Engineer: What is the target?

Analyst: It is a LytTR family DNA-binding domain-containing protein from Bacillaceae, possibly just one domain of it.

Engineer: The target sequence is: ATIPSMSGHRGATALKTKSLQKDDIFVERTGRSTTIVTTTGDIQTYQTLNELKGDLAEKDFIRSHRSFIINIHYIKNFSAYAKNSFIVSFEGTDKKAMMTKQQLEYFKKYYF

The starting binder is a nanobody, numbered sequentially along its chain: EVQLVESGGGLVQAGGSLRLSCVASGITISSRMMAWYRQPPGNERDWVATIFLDMTKYADSVKGRFTVSRDNAKNTLYLQMNSLEPEDTATYYCWDYRSEIWGQGTLVTVSS

Here is the predicted structure of the unmutated complex.
Amino acid sequence: ATIPSMSGHRGATALKTKSLQKDDIFVERTGRSTTIVTTTGDIQTYQTLNELKGDLAEKDFIRSHRSFIINIHYIKNFSAYAKNSFIVSFEGTDKKAMMTKQQLEYFKKYYF
Amino acid sequence: EVQLVESGGGLVQAGGSLRLSCVASGITISSRMMAWYRQPPGNERDWVATIFLDMTKYADSVKGRFTVSRDNAKNTLYLQMNSLEPEDTATYYCWDYRSEIWGQGTLVTVSS
Repeated sequence: ATIPSMSGHRGATALKTKSLQKDDIFVERTGRSTTIVTTTGDIQTYQTLNELKGDLAEKDFIRSHRSFIINIHYIKNFSAYAKNSFIVSFEGTDKKAMMTKQQLEYFKKYYF
Repeated sequence: EVQLVESGGGLVQAGGSLRLSCVASGITISSRMMAWYRQPPGNERDWVATIFLDMTKYADSVKGRFTVSRDNAKNTLYLQMNSLEPEDTATYYCWDYRSEIWGQGTLVTVSS
């Protein structure tokens, strides 16, 4: 089960460390900052994707791409983008993420 | 609210076939990771099959005999059960991994 990372206020307090929640949709790293996309808005953090993934107690998130972590339960579809990559669309947001073919095959083999 | 309603259970002779249905409301099943479980009398629930997008996976005990599928237009998950054996006697449940909601179950009895 997902445990809240702070005393009930997501994004409202100074957050030094954030844990991914069951209903977070995906995570994108852009430069020095990281955006956690949720159904109710985005949360900014300086944690890296490795730090977020390393702290993850949930089995519902996968590192889909060097710049993305995605929640498999919010995936709407995969659309071909290039030879070895897919655009990932989600329920709950119009924002997109990326998934490599290699990571999809790994998911199918070890997680599914 | 999310509801899952199973149907199609009943009494069938060994070697026979049944198709179970799970009608979903409150969710759109087309992109959901969903599963069938079964609970034999006096035992715990056992995993039967999982479907996610175009991927399916089956317990060894049912491979080749059972097929999970869905009809997105009817928002319905199916379990086609062929070559039924007395050991398949159980209450069958559908499960939505994201909401963690169970249906109420449908009883399948396979007579020898």

Where does it sit?

Analyst: The site includes the target's helical Ile72, His73 and Tyr74, the following loop and strand from Ile75 to Phe78, Glu91 in another loop, and the end of the chain around Phe107 and Phe112. All the structures and outcomes here are computational predictions, assessed at the interface rather than measured.

Engineer: The first trial is F52W/Y97F. The binder's Phe52, in CDR2, rests against the target's Ile75, Phe107 and Phe112, and its Tyr97, in CDR3, against His73. What happens?

Analyst: Predicted binding is about the same, so the starting design remains the current lead. Trp52 keeps those contacts and reaches the target's Ile72, as does the binder's Met33. Phe97 still meets His73, suggesting that the tyrosine hydroxyl adds little.

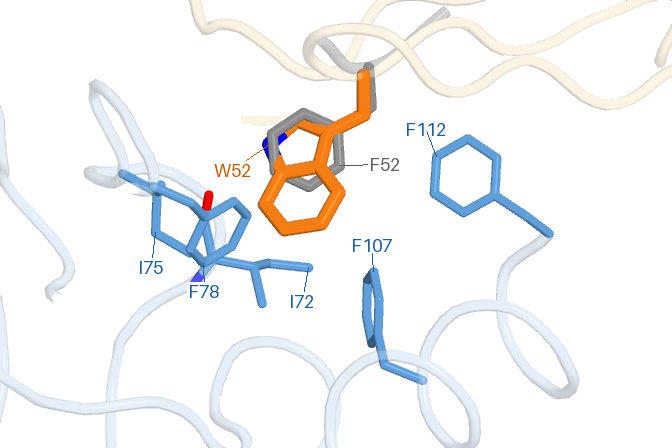
F52W is shown with target Ile72, Ile75, Phe107 and Phe112, with the old side chain gray, the new one orange and target residues blue. Dashes in these pictures mark polar contacts in a single prediction; the text counts only contacts that most of the models share.

Engineer: Next is I51T/R98H. Ile51 in CDR2 only grazes the target's Phe112. Arg98 in CDR3 hydrogen-bonds to the His73 backbone, lies against His73 and Tyr74, and forms a salt bridge with Glu91.

Analyst: Predicted binding is much weaker, and the nanobody cannot be placed reliably. Losing arginine's reach may matter, but the two substitutions cannot be separated here.

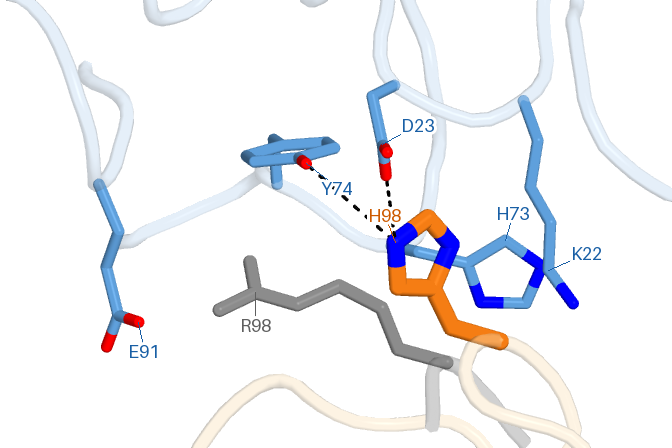
R98H is shown with target Lys22, His73, Tyr74 and Glu91.

Engineer: What about Y97W alone, replacing the ring beside the target's His73?

Analyst: That gives weaker predicted binding, with an uncertain pose. The broader indole may fit poorly where a single ring sits comfortably.

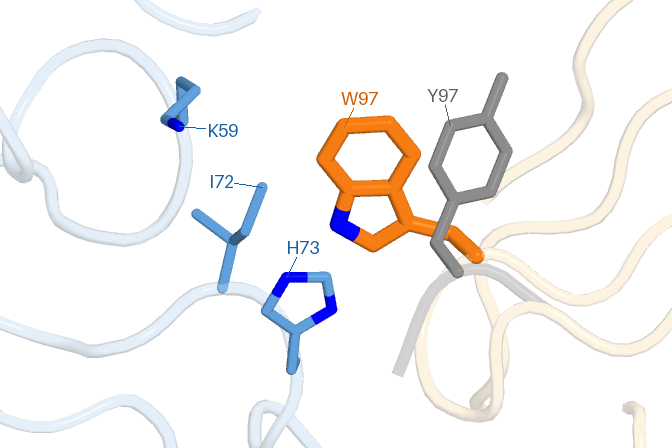
Y97W appears beside target Lys59, Ile72 and His73.

Engineer: I51K/E100D changes the marginal Ile51 along with Glu100, a CDR3 residue salt-bridged to the target's Lys22.

Analyst: Predicted binding hardly moves, and the current lead stays. Lys51 still just brushes Phe112, while the shorter Asp100 has no steady partner. The binder's Arg32 also loses a salt bridge to Glu91, and Arg98 leaves Tyr74. Those contacts seem individually modest.

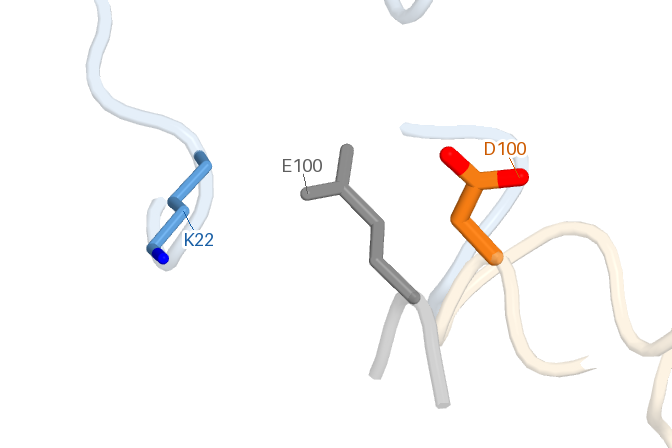
E100D is drawn with target Lys22.

Engineer: How does S31K/T56Y fare? Ser31 in CDR1 hydrogen-bonds to the target's Glu91 and Ile75 backbone and touches Lys76. Thr56 in CDR2 skims Phe112.

Analyst: Predicted binding weakens, and no dependable pose emerges. Lys31 could be repelled by the target's Lys76 despite the nearby Glu91, though this pair does not isolate it.

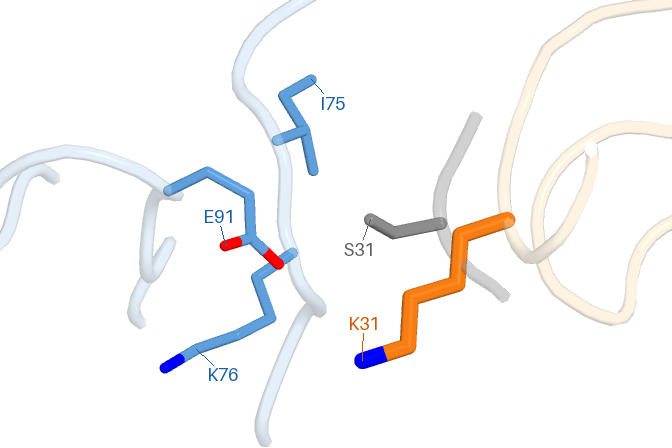
S31K is shown with target Ile75, Lys76 and Glu91.

Engineer: Then comes T28K/M55V. Thr28 in CDR1 scarcely reaches the target's Glu91, while Met55 in CDR2 lies against Lys108 and Phe112.

Analyst: The pair is predicted to bind far more weakly, with no trustworthy placement. A short, branched valine may not cover the surface that methionine does, but Lys28 could also be responsible.

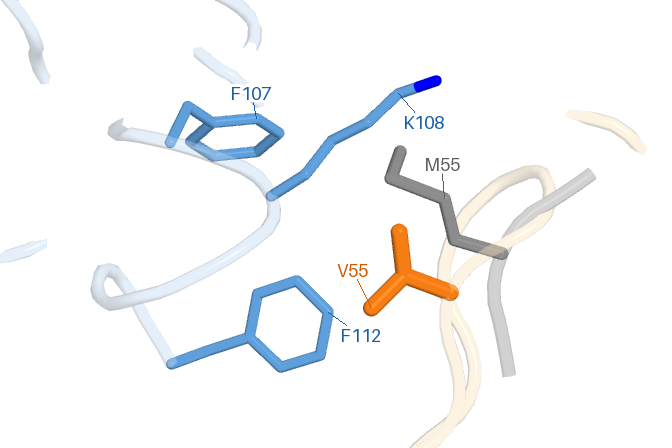
M55V appears with target Phe107, Lys108 and Phe112.

Engineer: R32S/E100L replaces Arg32 in CDR1, which pairs with the target's Glu91, and Glu100, which pairs with Lys22.

Analyst: Predicted binding is much weaker, and the arrangement is unresolved. Both salt bridges also disappear with I51K/E100D at little cost, so their loss alone is a poor explanation. Other roles of these side chains, perhaps in shaping the loops, may matter.

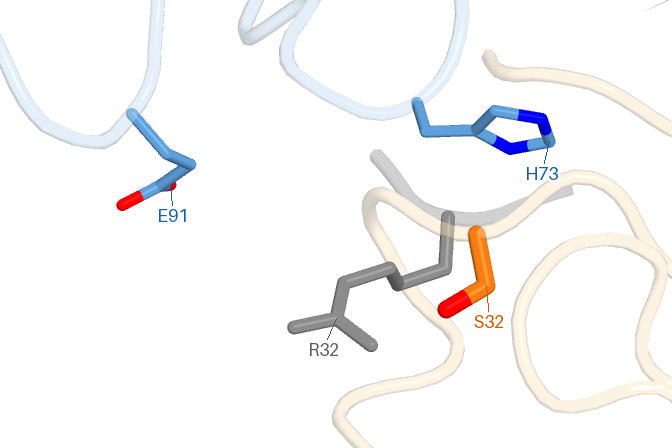
R32S is drawn beside target His73 and Glu91.

Engineer: And R98I by itself, at the arginine that meets the target's His73, Tyr74 and Glu91?

Analyst: It makes predicted binding far weaker and leaves the pose in doubt. Isoleucine is short, branched and unable to hydrogen-bond through its side chain, which probably suits this partly polar surface badly.

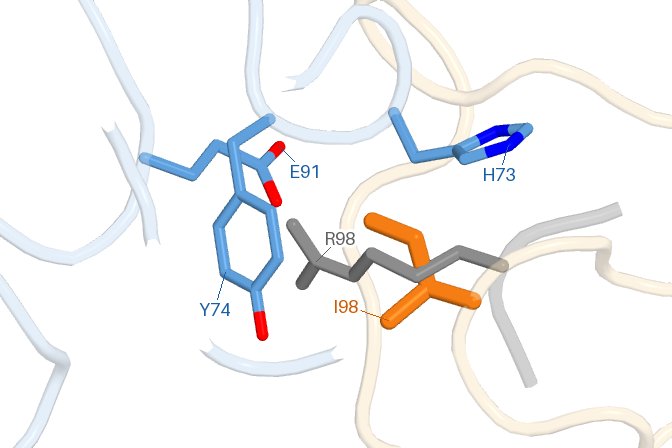
R98I is shown with target His73, Tyr74 and Glu91.

Engineer: S31Y puts a ring in place of the serine that touches the target's Lys76 and hydrogen-bonds to Ile75 and Glu91.

Analyst: Predicted binding is stronger, and this becomes the current lead. Tyr31 gives up the hydrogen bonds and rests against Lys76 and Glu91. Charged side chains have hydrocarbon stems, and covering those with a flat ring may be worth more than serine's bonds.

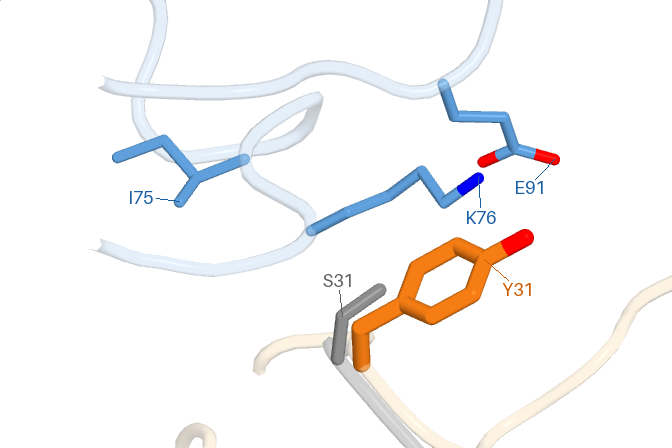
S31Y appears with target Ile75, Lys76 and Glu91.

Engineer: On that design, what does S99D do? Ser99 in CDR3 has no steady target contact.

Analyst: Predicted binding is essentially unchanged, so it is not kept. Asp99 finds no partner either, which probably explains why the charge is tolerated.

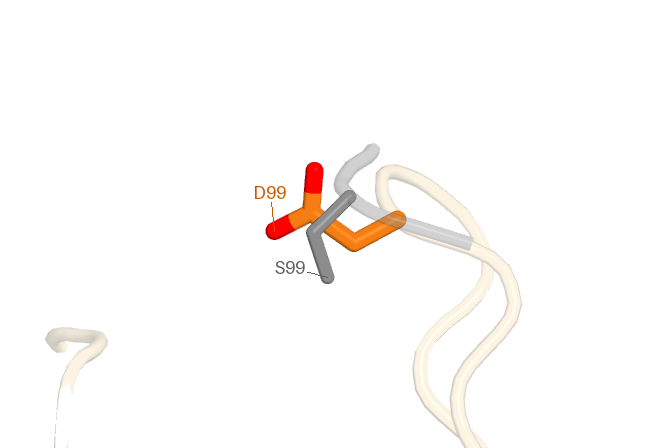
S99D is shown with no target residue close enough to draw.

Engineer: Now M33T/R98L. Met33 in CDR1 touches the target's Ile72 and Phe112 in the current lead, and Arg98 still engages His73, Tyr74 and Glu91.

Analyst: The result is much weaker predicted binding, without a credible pose. Leucine may share isoleucine's drawbacks at 98, and threonine shortens a hydrophobic side chain at 33. Either could contribute.

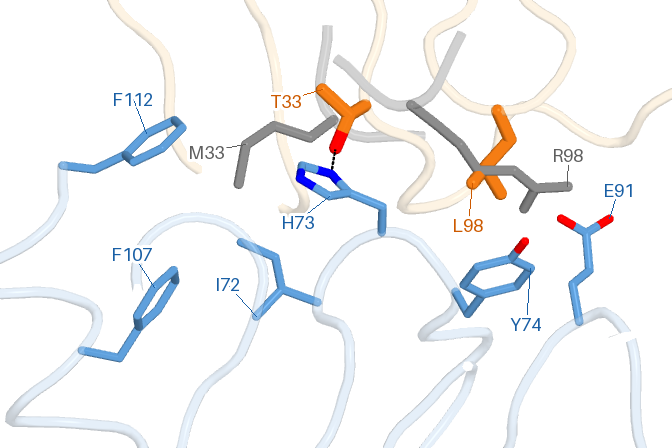
R98L and M33T are drawn with target Ile72, His73, Tyr74, Glu91 and Phe112.

Engineer: Y31T/F52L replaces Tyr31, against the target's Lys76 and Glu91, and Phe52, against Ile75, Phe107 and Phe112.

Analyst: Predicted binding is weaker. Thr31 touches Lys76 and hydrogen-bonds to Glu91, rather like the original serine. Leu52 keeps both phenylalanines but misses Ile75, and the binder's Lys57 loses its hydrogen bond to the Phe112 backbone. Reduced coverage at either position could account for it.

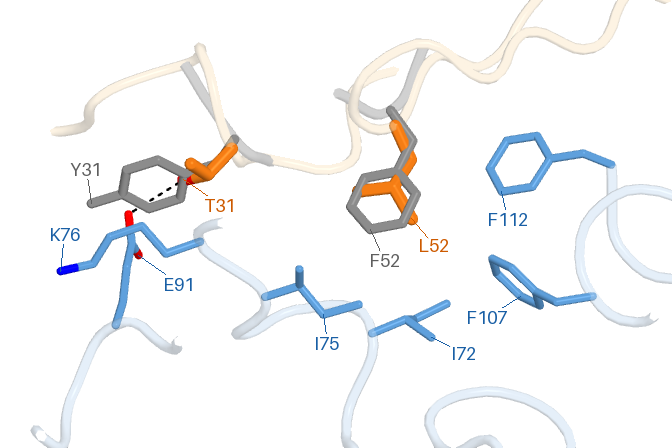
F52L and Y31T appear with target Ile75, Lys76, Glu91, Phe107 and Phe112.

Engineer: What about Y31L/T56H, changing that same tyrosine and the threonine at the edge of the target's Phe112?

Analyst: Predicted binding falls sharply, and the nanobody's position is uncertain. Leucine may be a poor stand-in for a flat, polar-tipped ring between charged residues, although His56 could share the responsibility.

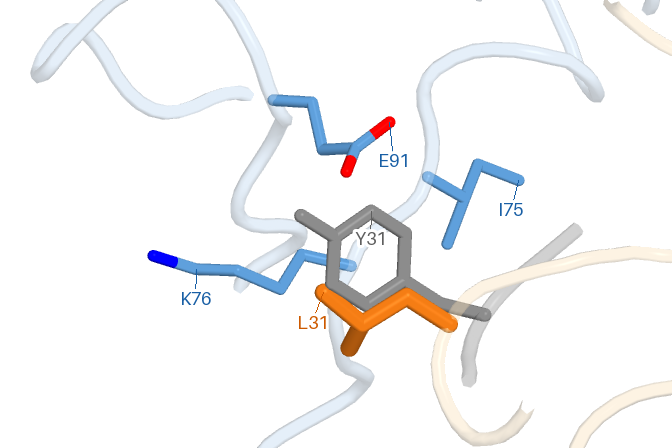
Y31L is shown with target Ile75, Lys76 and Glu91.

Engineer: D54N neutralizes a CDR2 aspartate that has no consistent contact with the target.

Analyst: Predicted binding stays level, and the current lead is retained. Asn54 makes no lasting contact either, so this charge appears unimportant.

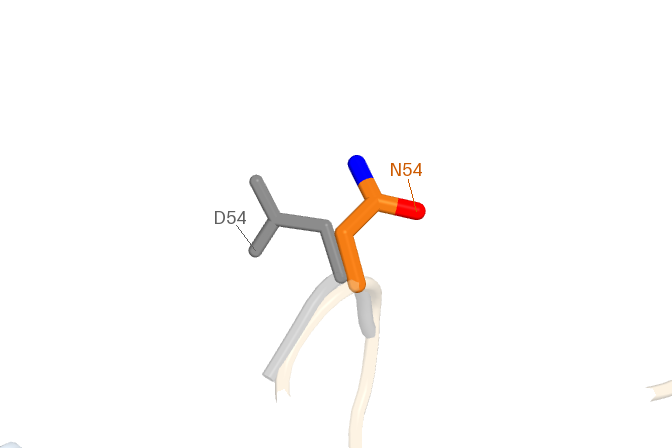
D54N is drawn without any target residue in range.

Engineer: R98H now comes alone, again replacing the arginine at the target's His73, Tyr74 and Glu91.

Analyst: It is predicted to bind more weakly. His98 touches His73 and Lys22 and makes a backbone hydrogen bond with Lys22. It loses Tyr74, Glu91 and the bond to the His73 backbone, and the new contacts apparently fall short of replacing them.

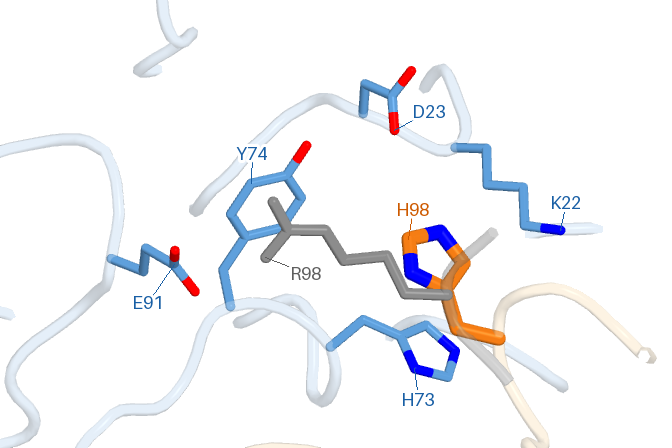
R98H appears beside target Lys22, His73, Tyr74 and Glu91.

Engineer: And R98Y, with a larger ring replacing the same arginine?

Analyst: Predicted binding is comparable, so Arg98 stays. Tyr98 makes the same contacts as histidine, but the binder's Leu53 also gains the target's Lys76, and Glu100 pairs with Lys59. These additions may compensate. Positive charge is evidently not essential at 98, where a long side chain with a polar end seems to serve best.

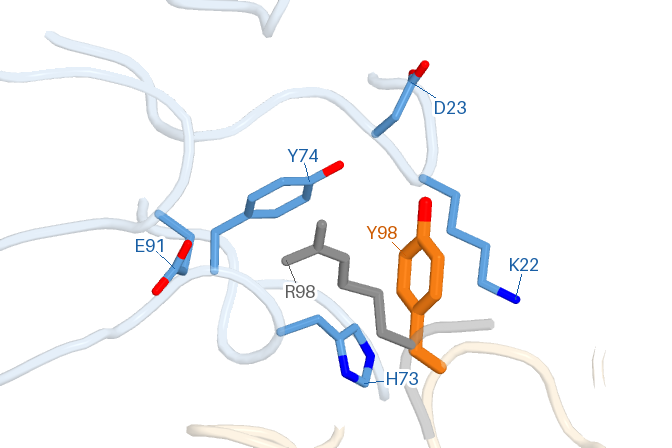
R98Y is shown with target Lys22, His73, Tyr74 and Glu91.

Engineer: F52M/T56Y changes Phe52, among the target's Ile75, Phe107 and Phe112, and Thr56, which only brushes Phe112.

Analyst: This time predicted binding is stronger, and both substitutions enter the current lead. Met52 keeps phenylalanine's partners, including the Ile75 that leucine misses. Tyr56 remains peripheral, and Lys57 loses its bond to the Phe112 backbone. Flexible methionine may fit more snugly, but the contacts do not explain the gain or show which substitution supplies it.

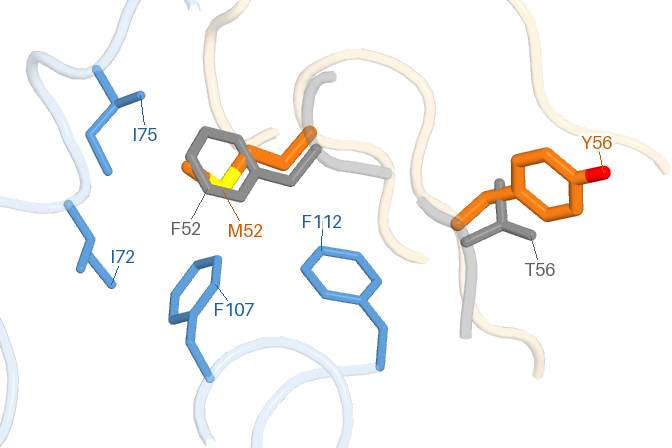
F52M and T56Y are drawn with target Ile72, Ile75, Phe107 and Phe112.

Engineer: What follows from Y97R/S99D? Tyr97 lies against the target's His73, and Ser99 has no steady contact.

Analyst: Predicted binding strengthens, and the pair is carried forward. Arg97 hydrogen-bonds to the target's Lys59 backbone and lies along Ile72, while Asp99 remains unpartnered. The binder's Met33 gains contact with Phe107 and Phe112, and Thr50 bonds to the Phe112 backbone, although Arg98 loses Tyr74 and Glu91. Since S99D alone is neutral on an earlier lead, Arg97 is the likelier cause, perhaps because it is slender enough to reach where tryptophan fits poorly.

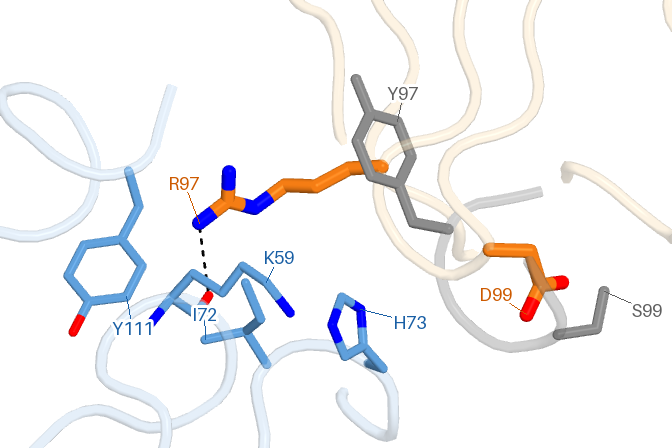
Y97R and S99D appear with target Lys59, Ile72, His73 and Tyr111.

Engineer: Which design is best overall?

Analyst: The one carrying S31Y/F52M/T56Y/Y97R/S99D. Its predicted binding is much stronger than the starting design's, and its interface is modelled with confidence. Its sequence is: EVQLVESGGGLVQAGGSLRLSCVASGITISYRMMAWYRQPPGNERDWVATIMLDMYKYADSVKGRFTVSRDNAKNTLYLQMNSLEPEDTATYYCWDRRDEIWGQGTLVTVSS

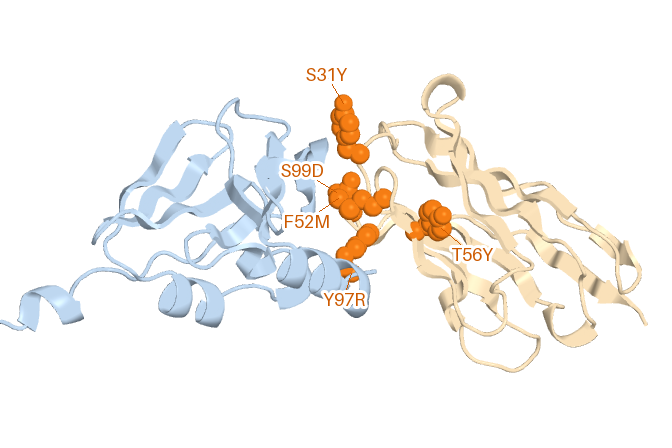
The whole final complex has the target in pale blue, the binder in pale orange and side chains that differ from the start as orange spheres.

Engineer: So what does this target want from a binder?

Analyst: The predictions favor hydrophobic coverage of the target's Ile75, Phe78, Phe107, Tyr111 and Phe112, supplied by the binder's Met33, Met52, Leu53 and Met55. Alongside them, Thr50 and Lys57 hydrogen-bond to the backbone at Phe112 and Lys109, respectively. At binder position 31 they favor tyrosine across the target's Lys76 and Glu91.

In CDR3 they favor long side chains with polar ends. Arg97 reaches the target's Lys59 backbone, Arg98 holds the His73 backbone, and Glu100 pairs with Lys59. Tyrosine is a workable alternative at 98, and positions 54 and 99 tolerate the changes tried.

The predictions argue against tryptophan at 97 and isoleucine or histidine at 98. Leucine at 98, lysine or leucine at 31, and shorter side chains at 32, 33, 52 or 55 of the kinds that accompany weaker predicted binding also merit caution, though that evidence comes only from paired substitutions.